# Shaping a minibinder for an XRE family regulator

A phenylalanine projects from a helix at the centre of this binding site, offering its ring to the binder's second and third helices. It belongs to the target, an XRE family transcriptional regulator from Xanthomonadales. The binder is a 78-residue miniprotein.

Target sequence: MESCLSELSTFGVRLKAARTGAKLNQEELAKRVGSSKGYISELETNPDIRPSAELVMKLAEELQTTVETLMRGEITEAPADAVFFRNYQSLDEPTKSKLQGILRLLKDD

Starting binder: SLSPAEYLRRLRARAPRLIRRTERIIERAAAAGAPPIIVENLRAVLAFFRRAEAGELLFESRHGRHILEVLRRVLGDL

Predicted structure:
Amino acid sequence: MESCLSELSTFGVRLKAARTGAKLNQEELAKRVGSSKGYISELETNPDIRPSAELVMKLAEELQTTVETLMRGEITEAPADAVFFRNYQSLDEPTKSKLQGILRLLKDD
Amino acid sequence: SLSPAEYLRRLRARAPRLIRRTERIIERAAAAGAPPIIVENLRAVLAFFRRAEAGELLFESRHGRHILEVLRRVLGDL
């Protein structure tokens, strides 16, 4: 069930749905986001192509949708985030409290 | 009450200042002899802010959501 739904709802399928819902053809959308008609076509039809975060943000803005809506299921974990996760989980309470106290220095004045 | 996406947008709006303050905090912590694991975690937070400023989708990954949750707990709703 989930595998079938995931296959039917790829980034390209969601992009095409958003684009047609906004009543834009591929060339019009490409011009608005600084891409090409051919690349928009590839994004919509080729599930192996992963757009840059910058392009996805522009697409979401132009199509009056959210990045979350377009990108569901196409997530890459950043190595630094994984390092933070492992380190933070391993900290004893005194060290975790020290890190949190340092981070509080980032609060707005 | 804020969704991860809404929190990230607020964080992104503040990213240039957060980057500058984090750079200074890292410099001071290292100079003061802070444990290496603290400095490593601060550098990971700096990298996270830089990726937020660049427009990366930080809230959709498990580890990105984890950092956002830690920051929200510590900094409150920006």
């Amino acid at each position: 069930m989930e595998s079938c739904l995931s296959e039917l709802s790829t980034f390209g399928v969601r992009l095409k749905a958003a684009r047609t819902g906004a009543k834009l053809n591929q060339e019009e959308l490409a011009k608005r986001v600084g891409s090409s008609k051919g690349y928009i076509s590839e994004l919509e039809t080729n599930p192996d192509i992963r757009p840059s975060a910058e392009l996805v943000m522009k697409l979401a803005e132009e199509l009056q949708t959210t990045v979350e809506t377009l990108m569901r299921g196409e997530i890459t974990e950043a190595p630094a985030d994984a390092v933070f996760f492992r380190n933070y989980q391993s900290l004893d309470e005194p060290t975790k409290s020290k890190l949190q106290g340092i981070l509080r220095l980032l609060k707005d004045d | 009450s804020l969704s991860p996406a809404e929190y990230l947008r607020r964080l992104r709006a503040r990213a240039p200042r957060l980057i500058r303050r984090t750079e200074r905090i890292i410099e001071r912590a290292a100079a003061a002899g802070a444990p290496p694991i603290i400095v490593e975690n601060l550098r990971a937070v700096l990298a996270f802010f830089r990726r937020a400023e660049a427009g990366e989708l930080l809230f959709e990954s498990r580890h990105g959501r984890h950092i956002l949750e830690v920051l929200r707990r510590v900094l409150g709703d920006l």

That ring, target Phe84, is surrounded by binder Asn41, Ala44, Val45, His66, Ile67 and Val70. Each candidate makes changes to the best binder so far, called the reference, and is compared with it. All structures and effects on binding here are computed predictions, not laboratory measurements.

## Arg17→Phe and Arg21→Lys

What do these changes do to predicted affinity? They leave it about the same. In helix 1, Phe17 gives up a salt bridge to target Asp108. Lys21 keeps the arginine's contact with target Leu106 and its hydrogen bond to the Leu105 backbone, though not to that of Lys107. The salt bridge appears dispensable.

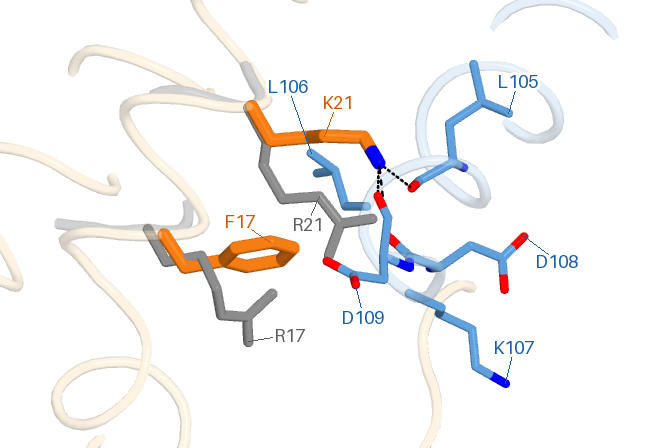
Arg17→Phe and Arg21→Lys beside target Leu105 to Asp109, with old side chains gray, new ones orange and target residues blue. The close-ups each come from a single predicted structure, whose polar contacts are dashed; only those that persist from model to model count as bonds in the text.

## Arg21→Phe and Ile67→Lys

Would this pair be a step backward? Yes, predicted binding worsens sharply. In the reference, Arg21 hydrogen-bonds to the target backbone, and Ile67 in helix 3 rests against target Asp81 and Phe84. The candidate cannot be placed reliably, so its contacts are unknown. Losing those bonds or burying a charge beside the ring could each be costly.

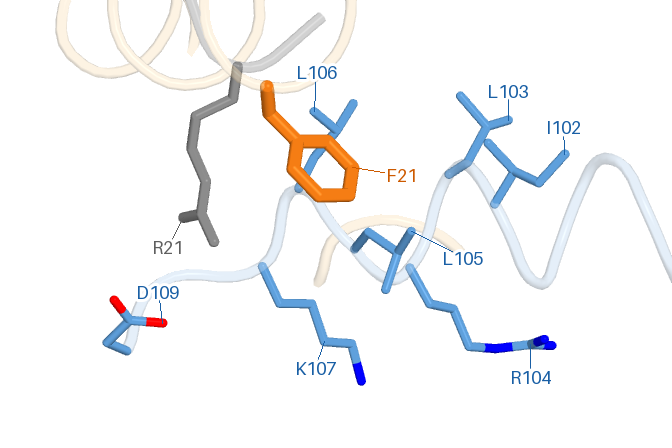
Arg21→Phe, with the candidate laid onto the reference pose near target Leu105, Leu106 and Lys107.

## Ala5→Leu and Leu42→Ile

How would you describe their impact on binding? Negligible, the prediction suggests. Leu5 in helix 1 gains a contact with target Met57, while Ile42 in helix 2 keeps target Leu99 and Ile102 but loses Leu103. These hydrophobic adjustments may cancel, or each may matter little.

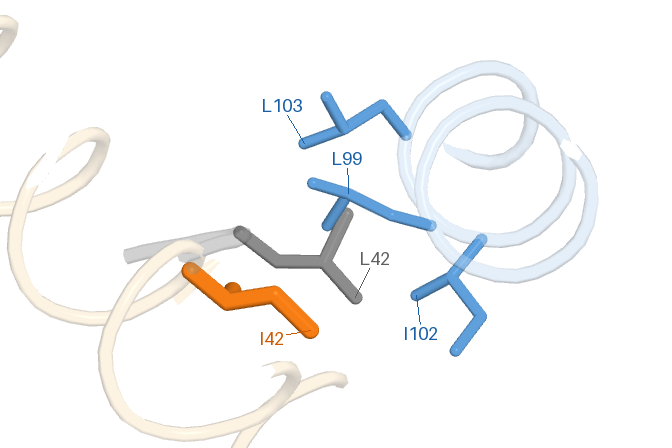
Leu42→Ile beside target Leu99, Ile102 and Leu103.

## Ile25→Leu, Gly55→Ser and Val70→Ala

Is this candidate affinity-enhancing, affinity-reducing or neutral? Affinity-reducing, as modelled. Leu25 in helix 1 adds target Ile102 to its neighbours, and loop position 55 still has no steady partner. Ala70 in helix 3 loses target Phe84 and only grazes Tyr88, and the binder shifts. Thinner packing against these rings is a plausible cause.

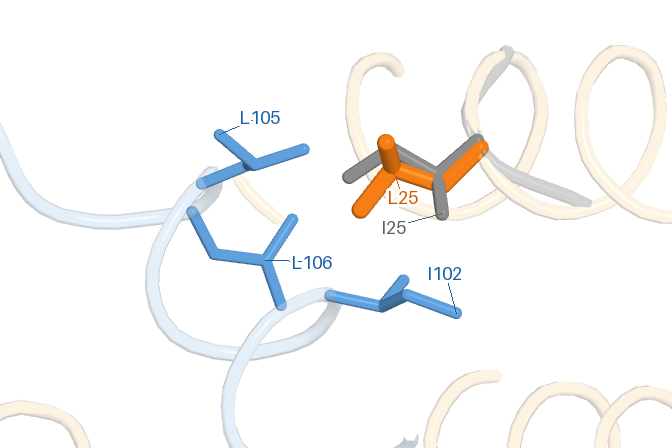
Ile25→Leu near target Ile102, Leu105 and Leu106, with the old binder laid onto the new pose.

## Ala44→Met and His66→Phe

Does this candidate gain or lose affinity? Neither; computed affinity hardly moves. Met44 in helix 2 reaches target Val83 as well as Phe84. Phe66 in helix 3 trades target Phe84 for Gln89, keeping Phe85 and Tyr88. The extra bulk seems to rearrange the packing without improving it.

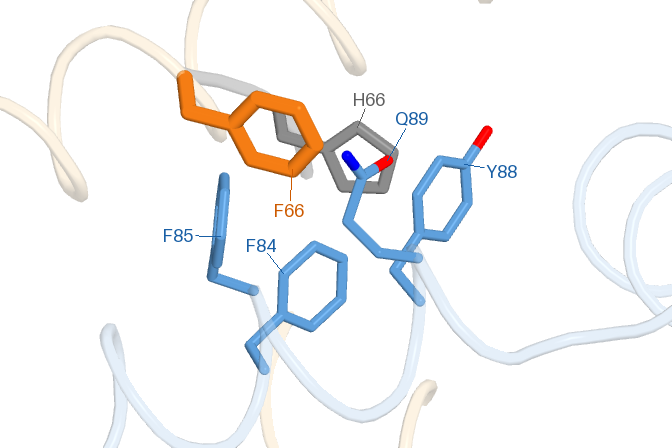
His66→Phe beside target Phe84, Phe85, Tyr88 and Gln89.

## Glu60→Tyr and Ile67→Tyr

What do these tyrosines do to predicted affinity? They lower it greatly. Tyr60 in the loop keeps target Ile75 and adds Val67, but binder Tyr67 loses the isoleucine's hold on target Asp81 and Phe84. The binder moves, and its hydrogen bonds to target Asn87 disappear. A large ring may not fit where the isoleucine sits.

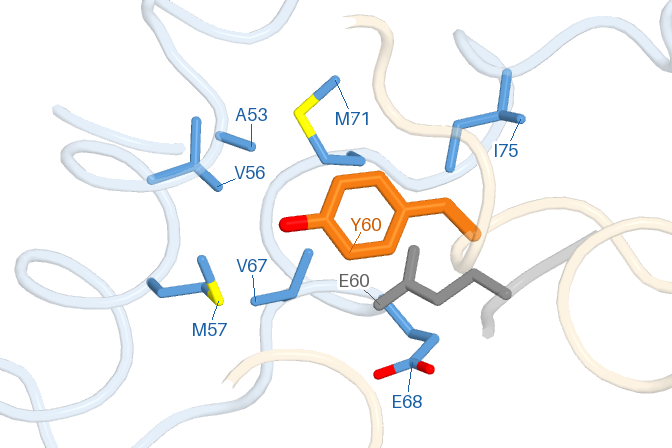
Glu60→Tyr with target residues including Val67 and Ile75.

## Ile37→Met and Val74→Glu

Would these changes set the binder back? No, the prediction is more like standing still. Met37 in helix 2 retains target Asn87 and Leu91. Glu74 in helix 3 keeps the valine's neighbours and adds a salt bridge to target Arg104, while binder Asn41 loses target Asn87. Salt bridges often only repay the cost of shedding water, which may apply here.

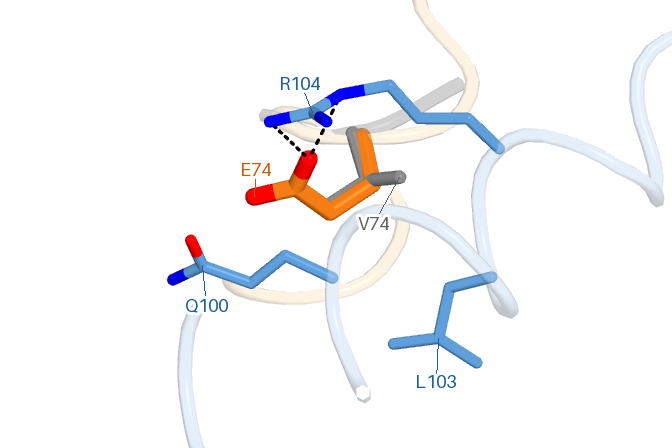
Val74→Glu near target Gln100, Leu103 and Arg104, with the old binder laid onto the new pose.

## Glu60→Arg, His66→Phe and Val74→Pro

What impact on binding would you expect? Most likely negligible, by the prediction. Arg60 leaves target Ile75 for Met71 and nears the like-charged target Arg50. Phe66 adds target Gln89, and Pro74 keeps the valine's partners. The binder shifts, and the contacts do not explain why it tolerates so much.

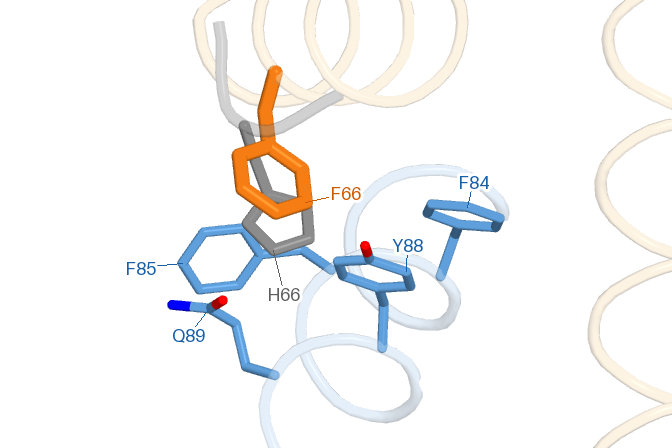
His66→Phe among target Phe84, Phe85, Tyr88 and Gln89.

## Arg9→Lys and Asn41→Leu

Would you class this pair as enhancing, reducing or neutral? It enhances predicted affinity, and both changes enter the reference. Position 9 in helix 1 has no steady target contact before or after. Leu41 in helix 2 gives up a hydrogen bond to target Asn87 but still touches it, Phe84 and Leu99, and adds Leu91. Leucine probably suits this oily patch better than a polar amide, though it is not tested alone.

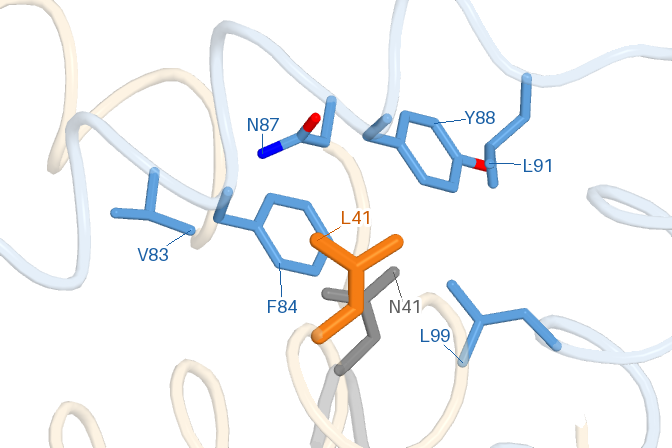
Asn41→Leu among target Phe84, Asn87, Leu91 and Leu99.

## Ile38→Thr and Leu57→Asn

Is affinity gained or lost here? It is predicted to be lost. In the new reference, Ile38 in helix 2 lies against target Thr95 and Lys98, and Leu57 in the loop against target Ala53, Val56 and Met71. Thr38 makes only glancing contact, and Asn57 nothing steady. Both polar replacements remove packing, so either could be responsible.

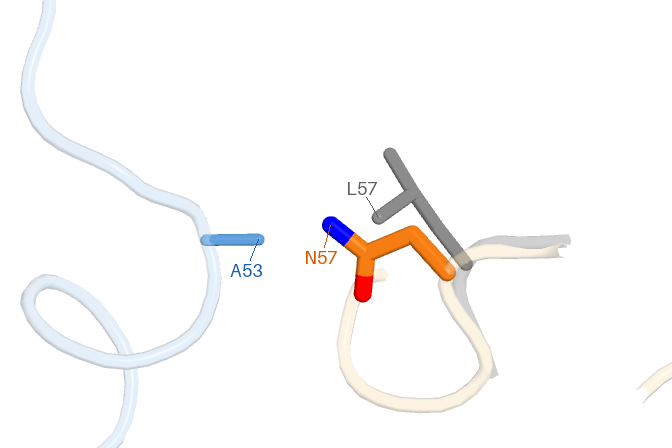
Leu57→Asn near target Ala53, with the old binder laid onto the new pose.

## Arg12→Ala, Leu57→Lys and Ser61→Val

What does this trio do to modelled affinity? It lowers it. Ala12 in helix 1 gives up only faint contacts, but Lys57 leaves the leucine's hydrophobic patch and Val61 loses a hydrogen bond to target Glu77. The binder shifts, and its Arg51 parts from target Asp81. A loosened loop may be the cause.

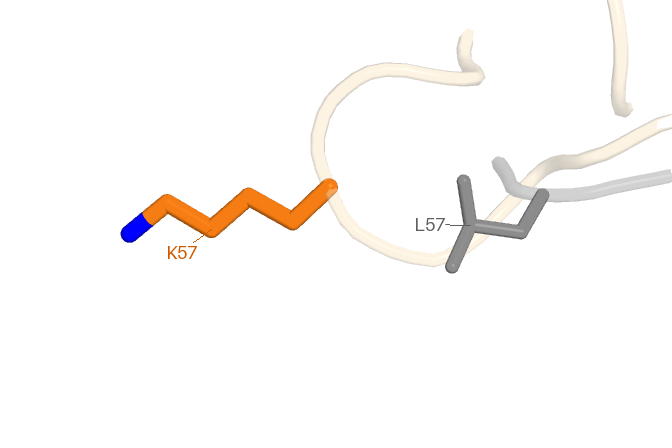
Leu57→Lys, with the old binder laid onto the new pose and no target residue near enough to draw.

## Arg51→His and Glu60→Ile

Would these changes be a step backward? Yes, a large one in predicted binding. His51 in helix 2 loses the salt bridge to target Asp81 and the contact with Ala78. Ile60 loses target Val67, Glu68 and Ile75, including a hydrogen bond to the Glu68 backbone. The pose moves, suggesting that one or both original residues help position the binder.

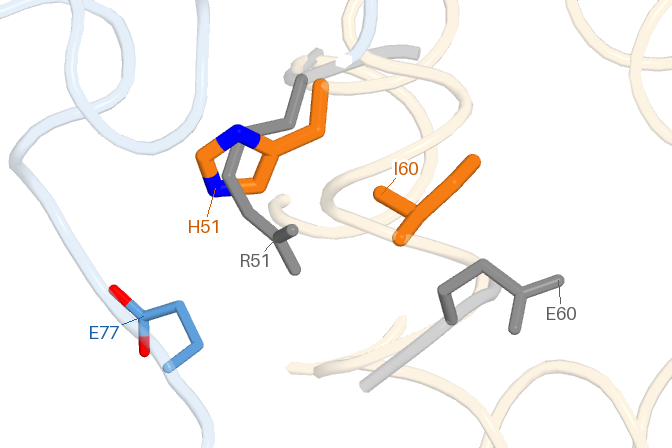
Arg51→His and Glu60→Ile with target Glu77, the old binder laid onto the new pose.

## Leu41→Phe and Gly55→Val

How would you describe this pair's impact? Strongly negative, according to the prediction. Phe41 keeps target Phe84 and Leu99 but trades Asn87 and Leu91 for Tyr88. Val55 loses light contact with target Ser52 and Ala53, and backbone hydrogen bonds from binder Arg62 and His63 to target Glu77 vanish. The ring may be too bulky, or the branched valine may strain the loop.

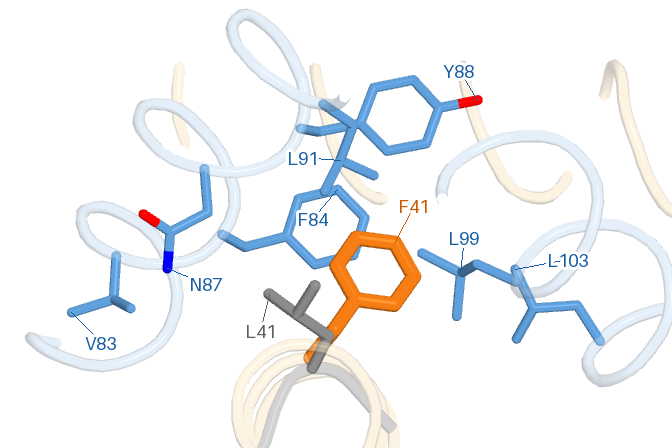
Leu41→Phe among target Phe84, Tyr88, Leu91 and Leu99.

## Arg21→Tyr, Ile37→Asn and Arg62→Lys

Is this combination affinity-enhancing, affinity-reducing or neutral? Affinity-reducing, as computed. Tyr21 loses the hydrogen bond to the backbone of target Leu106. Asn37 leaves target Asn87 and merely brushes Leu91. Lys62 keeps its backbone bond to target Glu77 but loses Phe85. Each change thins the interface, so none can be singled out.

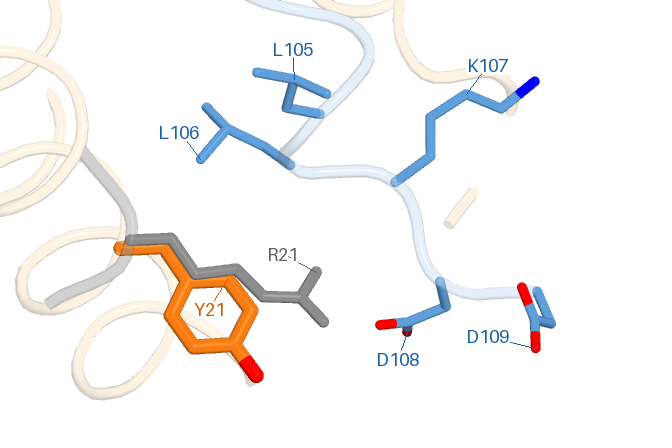
Arg21→Tyr beside target Leu105 to Asp109.

## Ile25→Gln, Phe59→Leu and Leu75→Phe

Does this candidate gain or lose affinity? Neither, in the prediction. Gln25 keeps target Leu105 and Leu106 and adds Ile102. Phe75 in helix 3 keeps target Leu106 and adds Lys107, with a backbone hydrogen bond. Leu59 in the loop loses target Met57 and Val67, perhaps offsetting those gains.

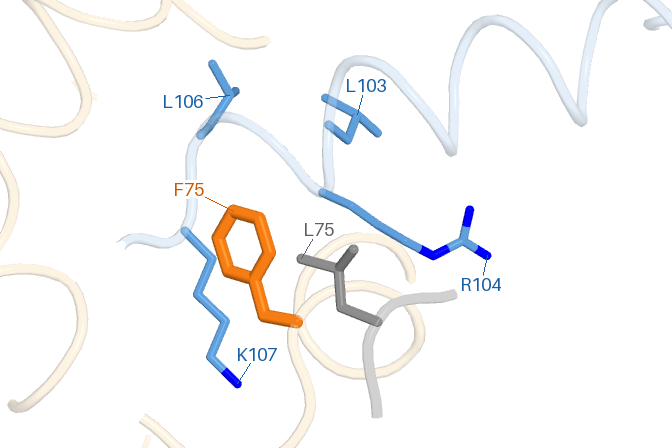
Leu75→Phe beside target Leu106 and Lys107.

## Phe59→Tyr, Ser61→Thr and Val74→Ala

What do these changes do to predicted affinity? They raise it, and all three join the reference. Tyr59 loses target Met57 and Val67, while Thr61 rests against target Glu77 instead of hydrogen-bonding to it. Ala74 trades target Arg104 for Leu103, and the backbones of binder Ala74 and Val70 now hydrogen-bond to target Gln100. The smaller side chain may let helix 3 settle closer, but its effect is not isolated.

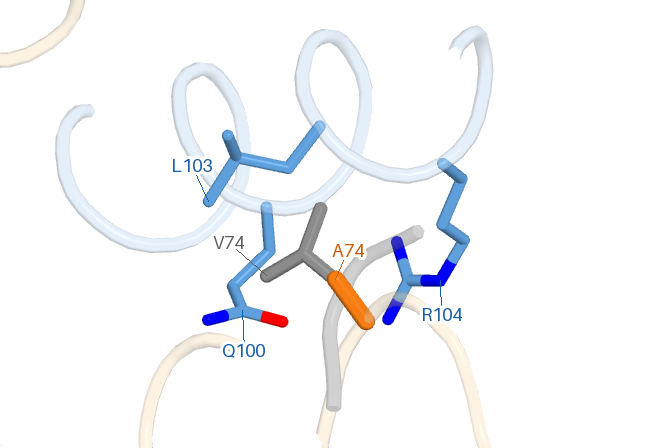
Val74→Ala beside target Gln100, Leu103 and Arg104.

## Ile37→Leu and Leu41→Gly

Would this pair set the binder back? Yes, modelled binding worsens. Leu37 retains target Asn87 and Leu91, but Gly41 loses target Leu91 and Leu99 and scarcely reaches Phe84, and the binder shifts. Glycine probably leaves a hollow and may also weaken helix 2.

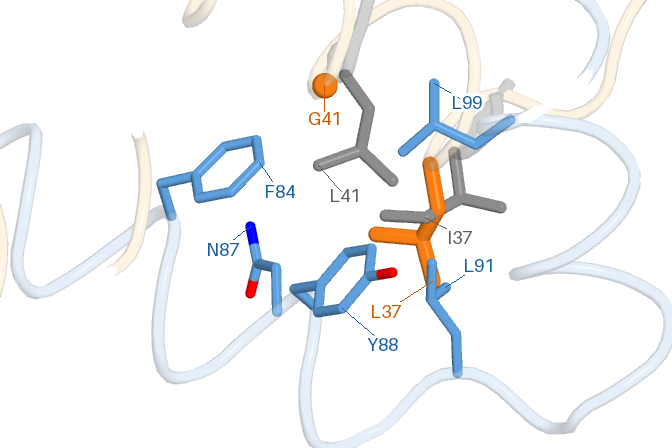
Ile37→Leu and Leu41→Gly near target Phe84, Asn87, Leu91 and Leu99.

## Glu6→Lys and Arg12→Phe

How would you describe their impact on binding? Negative, the prediction suggests. Neither helix 1 position steadily touches the target in the reference. Lys6 still does not, while Phe12 gains target Ala53. The contacts do not account for the decline.

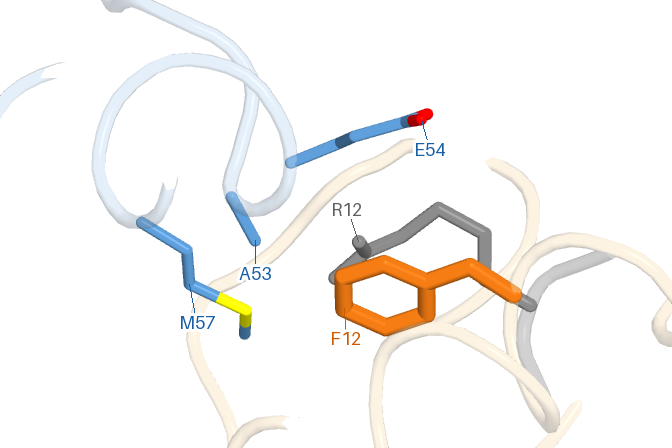
Arg12→Phe near target Ala53, Glu54 and Met57, with the old binder laid onto the new pose.

## The resulting design

The best design overall carries Arg9→Lys, Asn41→Leu, Phe59→Tyr, Ser61→Thr and Val74→Ala. It is predicted to bind better than the starting binder, and its interface is modelled with confidence.

Final binder: SLSPAEYLKRLRARAPRLIRRTERIIERAAAAGAPPIIVELLRAVLAFFRRAEAGELLYETRHGRHILEVLRRALGDL

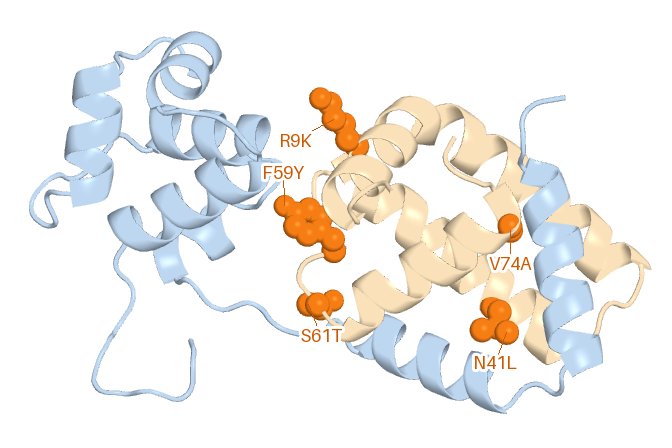
The final complex, with the target pale blue, the binder pale orange and side chains that differ from the start as orange spheres.

## What this target wants from a binder

The predictions favor a closely fitted hydrophobic core around target Phe84, Leu91 and Leu99, although grouped changes make each preference an inference. At binder position 41, leucine fares better than asparagine, phenylalanine or glycine. Binder Ile67 and Val70 cover the target's ring from helix 3. Candidates with lysine or tyrosine at 67 fare far worse, and the one with alanine at 70 also declines.

Around that core, the predictions favor binder Arg51 opposite target Asp81, arginine or lysine at binder position 21 to bond with the target backbone, and nonpolar side chains at binder positions 37, 38 and 57. Binder position 74 accepts varied residues, with alanine in the best design, where helix 3 bonds to target Gln100. Binder position 66 takes histidine or phenylalanine.

The predictions argue against giving the binder an aromatic ring at 21, a polar residue at 57, tyrosine or isoleucine at 60, or serine or valine in place of Gly55. They give little reason to add bulk merely to reach more of the target.